# Tuning a minibinder against an Actinomyces Fic/DOC protein

The target is a Fic/DOC family protein from an unclassified Actinomyces, possibly a single domain of it: MFEYGATALRQKQLYMDPSIMARTYDATHVRAIHQYLFQDVYEWAGEYRTLNMTKVGRVRGFADVKAGEIDRYLADVQRLVEHTEWASLDRVEFGRAAAAVFAHLNQAHPFREGNGRTSKVFMEYVAQQSRYTLDFGLVDDKEWNMASELSRPDIGACGVVPATLVPVFEGIARPRSAAVLAHDDRSSG

The starting design is a 65-residue minibinder: MQEFLVEDVDDSSVVVTVDDEGKLSAFRNGVDLGPLAYIPVDTPEEKIVKYVKIALEERRRRARR

The predicted pose of the binder on its target:
């Protein structure tokens, strides 16, 4: 209970003050988000886990720490964010691109705890480059968890499978409020 | 244990099972395709069918490459 309250306050601070951290969309950015959110909760805030984690079956785990996979998946996240023209995407295109970014970030699973909240904040930063914001309240937890778990690599493969997340991100994407511009066209005629 | 029939693109059928622990598995023509995920118990059937169809279709698309 207290941990959620403390992290919610830190999350609001990040939302209200864009100068708190640089938006580099790389591993440093991901670690900075976790550090900021959990600095009052965990001594290890911002630090990668040192042990492998096998949540779904013993043969399919998140990124392998010793193999350097955390940084490999986070490099894919950065590459995907940097090679996407976010401002030009419509809702369907946004859903596809955001799903791909999140699927890699989710598989990286860099921290012992707090990966979910960190990932959602990161995705909000990504969405700020687009015409959309993300309202995670529009998807229930069971649907979110199922789509996320189904997006993880098959046994023996490294590649994520973002397809199940596409409709989720499309559905939670909301048009970002734009400044109302009064266009006063005084052309002669 | 719950069992669902999911129609595939090529008129083949897939049986999906969810056990009491939330283990989601899929079978095509009796062949175990491997566990797909652990999902929340009491996930509504219509949601399971929706997302499993997406996952299996994508797995087939990748296998054809």
């Amino acid at each position: 209970m207290f941990e959620y309250g403390a992290t919610a306050l830190r999350q609001k601070q990040l939302y209200m003050d864009p100068s708190i951290m640089a938006r580099t969309y790389d591993a440093t950015h991901v670690r900075a988000i976790h550090q900021y959110l959990f600095q009052d909760v965990y001594e290890w805030a911002g630090e990668y886990r040192t042990l492998n984690m096998t949540k779904v079956g013993r043969v399919r785990g998140f990124a392998d720490v010793k193999a350097g996979e955390i940084d490999r998946y986070l490099a894919d996240v950065q590459r995907l964010v940097e090679h996407t023209e976010w401002a030009s995407l419509d809702r369907v295109e946004f859903g596809r691109a955001a799903a791909a970014v999140f699927a890699h970030l989710n598989q990286a699973h860099p921290f012992r705890e707090g990966n979910g909240r960190t990932s959602k904040v990161f995705m909000e930063y990504v969405a700020q480059q687009s015409r959309y914001t993300l309202d995670f309240g529009l998807v229930d937890d069971k649907e979110w968890n199922m789509a996320s778990e189904l997006s993880r690599p098959d046994i023996g493969a490294c590649g994520v499978v973002p397809a199940t997340l596409v409709p989720v991100f499309e559905g939670i994407a909301r048009p970002r409020s734009a400044a109302v511009l009064a266009h006063d066209d005084r052309s002669s005629g | 244990m719950q069992e669902f029939l999911v129609e595939d693109v090529d008129d083949s059928s897939v049986v999906v099972t969810v056990d009491d622990e939330g283990k989601l598995s899929a079978f095509r023509n009796g062949v175990d395709l491997g566990p797909l995920a652990y999902i929340p118990v009491d996930t509504p059937e219509e949601k399971i069918v929706k997302y499993v169809k997406i996952a299996l279709e994508e797995r087939r698309r990748r296998a054809r490459r």

The site centres on helical target residues, including K142, E143, M146, A147, E149, L150, A163, T164 and V168. Target loops add V56 to V59, D140, D154, V160 and V161. The binder faces this surface with strand 5, the following loop and helix 1. All structures and binding effects here are computed, and only experiments could confirm them.

## 1. Y51I

Q: What happens when isoleucine replaces a tyrosine in binder helix 1?

A: Y51I is predicted to diminish binding greatly. Y51 hydrogen-bonds to target E143 and lies against M146, A147, T164 and V168. Isoleucine is shorter and has no hydroxyl, so it may fit this patch poorly, though the variant has no reliable pose to inspect. The starting design stays.

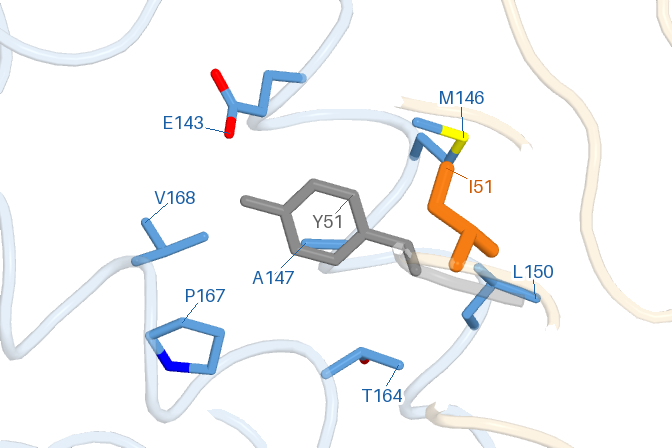
Y51I laid onto the earlier pose, with the old side chain gray, the new one orange and target residues, including E143, M146 and T164, blue. Dashes in these pictures mark polar contacts in a single prediction; some don't hold up in repeat predictions, and the text doesn't count them.

## 2. L36M+N38 site and helix 1: L36M+Y38N+K47Y

Q: How do two mutations in strand 5 and one in helix 1 fare together?

A: With L36M+Y38N+K47Y, the modelled interface improves. Binder position 47 trades a salt bridge with target E143 for a hydrogen bond to D140 and packing along D140, K142, E143 and M146. M36 meets target L150, whereas L36 made a backbone hydrogen bond to target R60. N38 gives up the tyrosine's contact with target V56. The broad ring of Y47 plausibly helps, but its share is not isolated. All three mutations are carried forward.

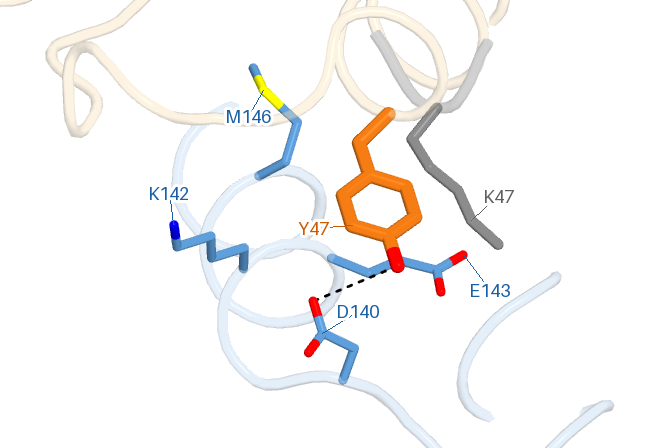
K47Y beside target D140, K142, E143 and M146.

## 3. L24V+A55D+R62F

Q: What follows from shortening a strand 3 residue while changing two charges in helix 1?

A: The modelled interface deteriorates severely with L24V+A55D+R62F, and the binder cannot be placed reliably. Previously, L24 grazed target M146 and L150, A55 rested on target L150, and R62 hydrogen-bonded to the backbone of target V160. A carboxylate beside leucine could be costly, as could losing arginine's hydrogen bond. None is kept.

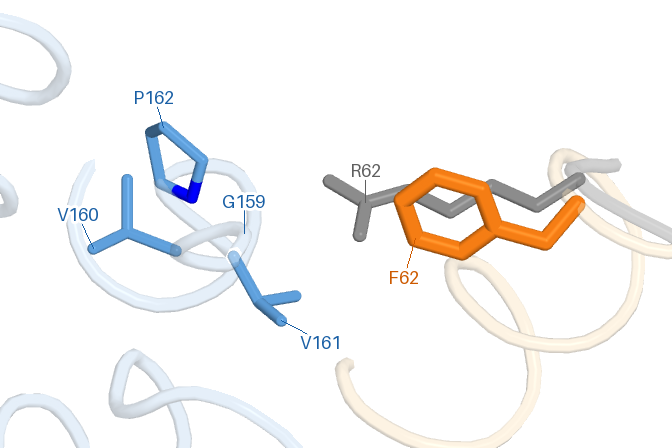
R62F laid onto the earlier pose, near target G159 to P162.

## 4. K23L

Q: Does it matter whether strand 3 carries lysine or leucine at position 23?

A: K23L is predicted to boost binding. The lysine has no steady partner, whereas leucine lies against target R58. Binder D19 also gains a salt bridge to that arginine, and binder A37 meets target E149. Removing a positive charge probably lets the arginine approach, with leucine covering its hydrocarbon stem. This becomes the best design so far.

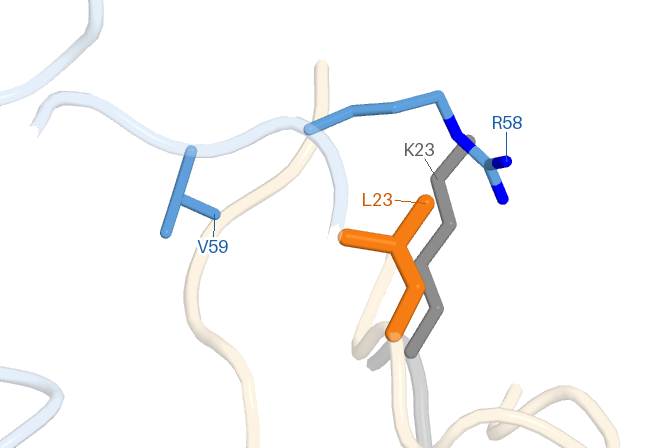
K23L with target R58 and V59.

## 5. S25I+P40Y+R60A

Q: What does a loop tyrosine do alongside mutations in strand 3 and helix 1?

A: S25I+P40Y+R60A leaves predicted binding about the same. P40 only brushes target N145, while Y40 covers target D141, K142 and N145. Binder positions 25 and 60 have no steady contact before or after. Other contacts form, but Y47 leaves target M146, so gains and losses may cancel. The variant is set aside.

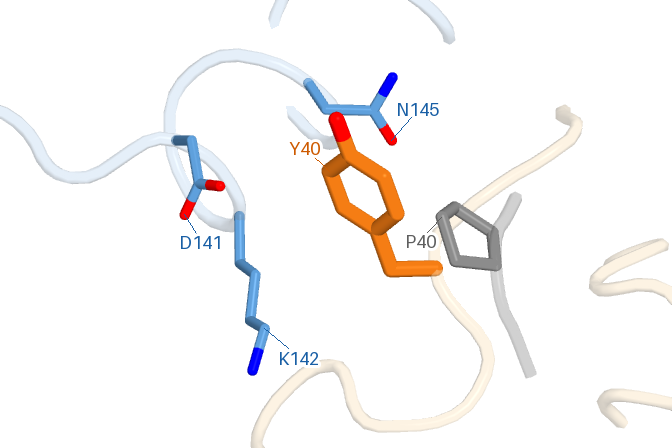
P40Y next to target D141, K142 and N145.

## 6. E7I+T43V+I48V

Q: How does the design respond to two hydrophobic loop mutations and a smaller helix residue?

A: E7I+T43V+I48V is predicted to diminish binding. Both valines contact target M146, which I48 already did and T43 only grazed. Binder position 7 has no steady contact either way. The hydrogen bond from binder N38 to the backbone of target V56, present in the best design so far, disappears. The contacts single out no cause, and the mutations are dropped.

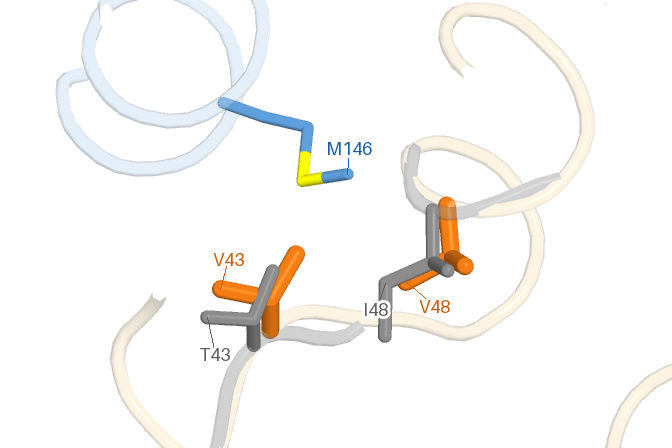
I48V and T43V around target M146.

## 7. Y51Q+R59M+R62Q

Q: What if helix 1 exchanges a tyrosine and two arginines for flexible, neutral side chains?

A: Y51Q+R59M+R62Q makes the modelled interface deteriorate sharply, leaving no dependable pose. The mutations remove the Y51 ring, the charge that pairs R59 with target D154, and the arginine that reaches the backbone of target V160. Any of these losses could contribute, and the variant is discarded.

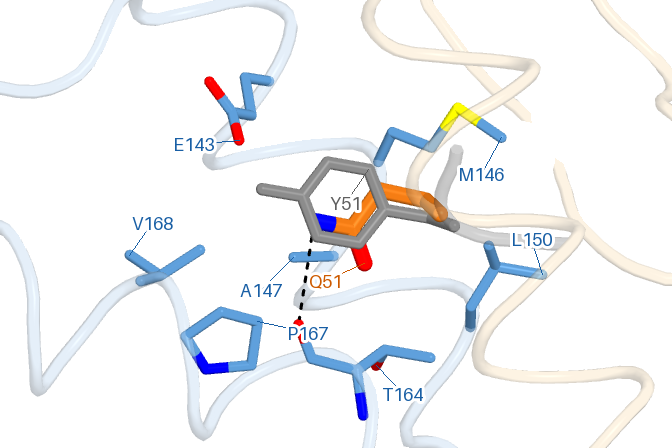
Y51Q with target residues including E143, M146, A147 and V168.

## 8. N38Q+Y47M+Y51P

Q: What comes of replacing both helix tyrosines and lengthening a strand 5 amide?

A: N38Q+Y47M+Y51P is predicted to diminish binding steeply and is not kept. M47 retains only target K142. P51 touches target M146 and L150 but offers no hydrogen bond to E143, and Q38 loses the bond to target V56. Proline also lacks a backbone NH, so it may strain the helix.

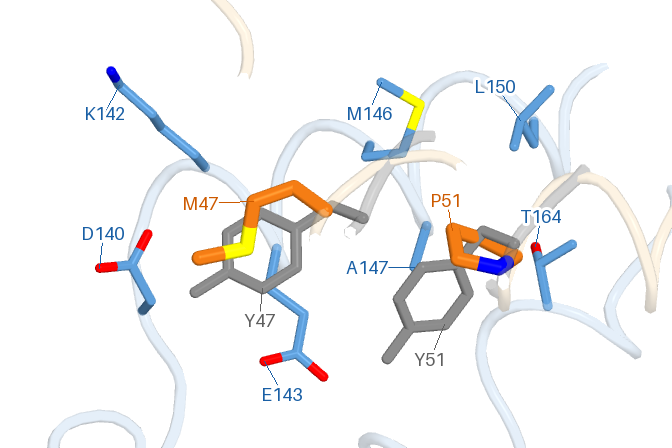
Y51P and Y47M facing target residues including K142, E143, M146 and L150.

## 9. L23M+K50R+R62K

Q: How do three conservative swaps in strand 3 and helix 1 play out?

A: The modelled interface deteriorates under L23M+K50R+R62K. R50 preserves the salt bridge with target E143, but K62 loses arginine's hydrogen bond to target V160. M23 contacts target V56 instead of R58, and binder D19 loses its salt bridge. Similar side chains apparently differ enough in reach and shape to matter. The best design so far stands.

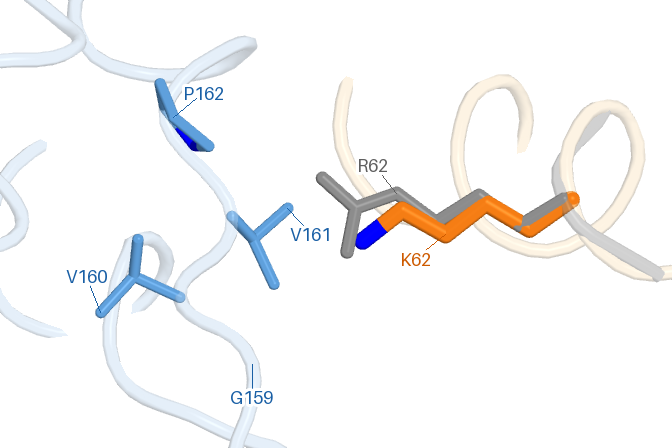
R62K alongside target G159, V160, V161 and P162.

## 10. L23F+L24I+Y47L

Q: What happens when strand 3 gains a ring and an isoleucine while helix 1 gives up a ring?

A: L23F+L24I+Y47L is predicted to diminish binding by a wide margin. F23 lies against target R58 and V59, and I24 reaches target M146. However, L47 keeps only target K142 and E143, losing D140 and M146, and binder N38 loses its hydrogen bond. Since other contacts form, the size of the drop is not well explained. Nothing is carried forward.

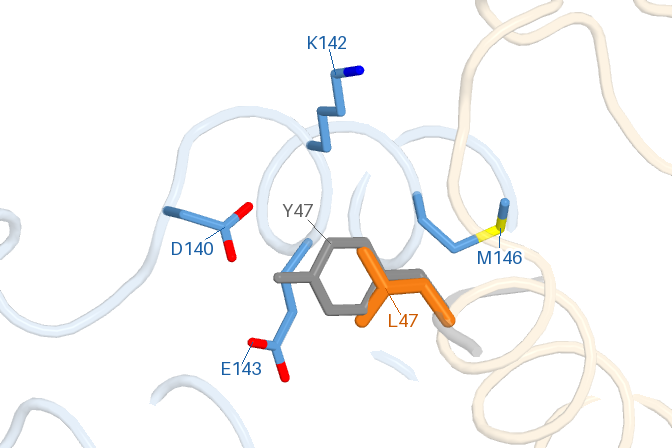
Y47L opposite target D140, K142, E143 and M146.

## 11. M36L+N38R+K50R

Q: What is the effect of restoring L36 and placing arginines in strand 5 and helix 1?

A: With M36L+N38R+K50R the modelled interface deteriorates, so the variant is dropped. L36 regains its backbone hydrogen bond to target R60 but leaves L150, while R50 still pairs with target E143. R38 loses the bond to target V56, and binder D19 and L23 both release target R58. A new positive charge may sit badly near this arginine-bearing target loop.

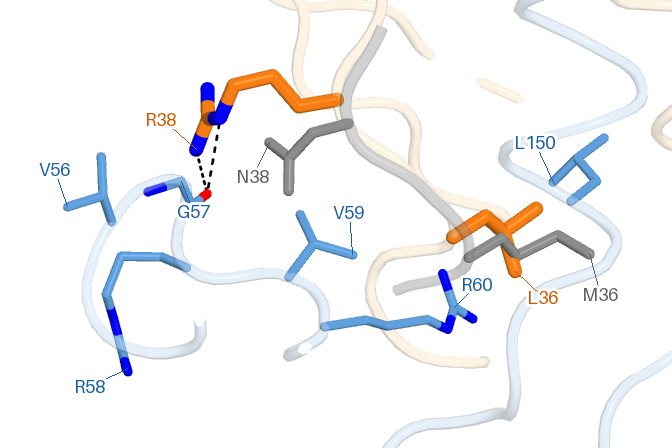
N38R and M36L with target V56 to R60 and L150.

## 12. A37G+Y47T+A55L

Q: How does trimming side chains in strand 5 and helix 1 combine with enlarging helix position 55?

A: A37G+Y47T+A55L is predicted to diminish binding. G37 lacks the methyl group that met target E149, and T47 holds target E143 and M146 but not D140 or K142. L55 settles on target L150 as binder M36 leaves it, perhaps merely exchanging one hydrophobic contact for another. These mutations are not retained.

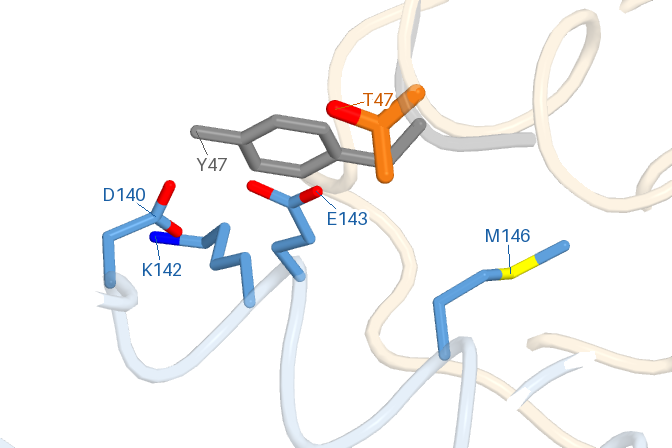
Y47T near target D140, K142, E143 and M146.

## 13. Y47F+Y51W+R59K

Q: What if three helix 1 residues change but keep their aromatic or basic character?

A: The modelled interface deteriorates greatly with Y47F+Y51W+R59K, which is discarded. Much survives: W51 hydrogen-bonds to target E143 and covers the tyrosine's patch plus P167, and K59 still pairs with target D154. F47 loses target M146, and binder N38 its hydrogen bond. Tryptophan's bulk might shift the binder, but the contacts do not account for so large a change.

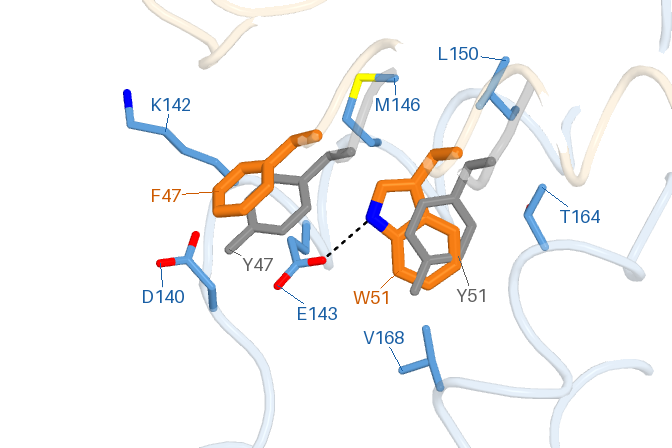
Y51W and Y47F among target residues including D140, E143, M146 and V168.

## 14. T43N

Q: What does exchanging one small polar residue for another do in the loop before helix 1?

A: T43N alone is predicted to diminish binding drastically. T43 just grazes target M146, and N43 has no steady contact. Farther away, binder D19, L23 and N38 lose their hold on target R58 and V56, while binder R59 comes close to the like-charged target R60. Threonine may shape the loop and thus the way the binder sits. It stays.

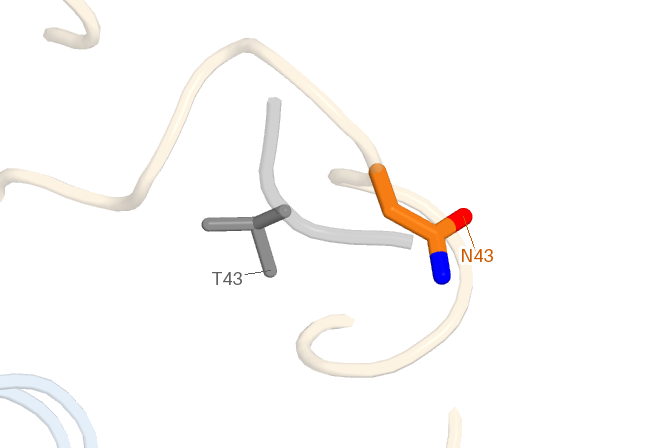
T43N with the old binder laid onto the new pose and no target residue near enough to draw.

## 15. N38Y+Y47T+Y51L

Q: What results when tyrosine returns to strand 5 and both helix tyrosines are replaced?

A: The modelled interface holds roughly level with N38Y+Y47T+Y51L. L51 contacts target M146, A147 and T164 without bonding to E143, and T47 touches only target E143. Y38 spreads over target K55, R58 and V59, which may compensate. Tyrosine at binder position 51 is therefore replaceable in this setting, perhaps because leucine suits a helix better than isoleucine does. The best design so far is unchanged.

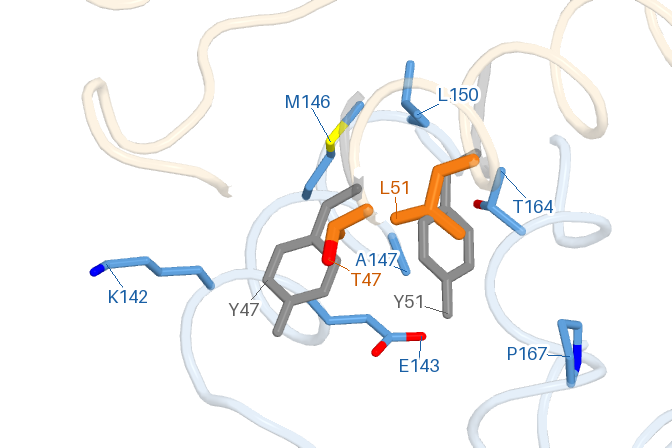
Y51L and Y47T with target residues including E143, M146, A147 and T164.

## 16. L24V+N38S+A55T

Q: How do modest size changes in strand 3, strand 5 and helix 1 add up?

A: L24V+N38S+A55T has little effect on predicted binding and is not adopted. V24 and T55 skim the target, as their predecessors did. S38 loses the hydrogen bond to target V56, while binder E21 gains a salt bridge with target R58. This tolerance of L24V suggests that A55D or R62F mattered more in variant 3.

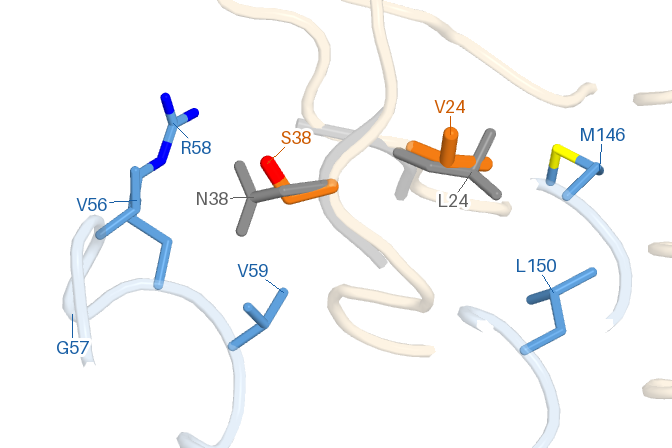
N38S and L24V beside target V56 to V59, M146 and L150.

## The resulting design

The best design overall is variant 4, which carries K23L+L36M+Y38N+K47Y and is predicted to bind far better than the start, with a confidently modelled interface: MQEFLVEDVDDSSVVVTVDDEGLLSAFRNGVDLGPMANIPVDTPEEYIVKYVKIALEERRRRARR

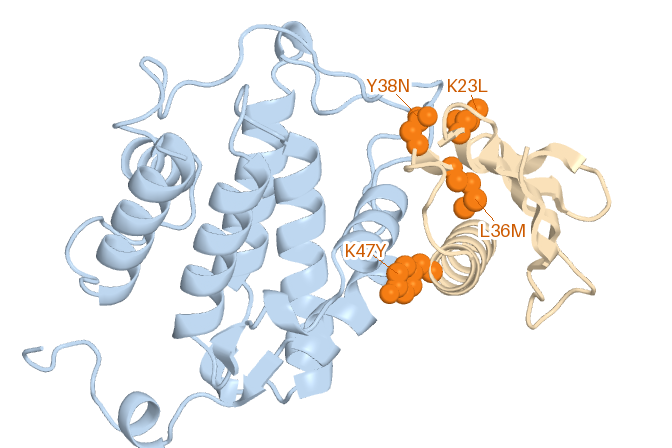
The whole complex, with the target pale blue, the binder pale orange and side chains that differ from the start as orange spheres.

## What this target wants

The predictions favor a binder helix with tyrosines at 47 and 51. Y47 spans target D140, K142, E143 and M146, while Y51 bonds to target E143 and covers the largely hydrophobic patch beside it. Leucine at 51 and threonine at 47 break even in the company of Y38. Along the same helix, the favored design pairs K50 with target E143, R59 with target D154, and R62 with the backbone of target V160.

On the strands, the clearest predicted gain is leucine at 23, which joins binder D19 in holding target R58. Hydrophobic M36 against target L150 and polar N38 beside target V56 belong to the favored set, though neither is tested alone and position 38 accepts serine or tyrosine in some combinations.

The predictions argue directly against isoleucine at binder position 51 and asparagine at 43, where threonine matters despite scant contact. Less certainly, they disfavor proline in the helix, an acid beside target L150, added positive charge near target R58, and replacing binder R62. Extra contacts alone do not ensure better predicted binding.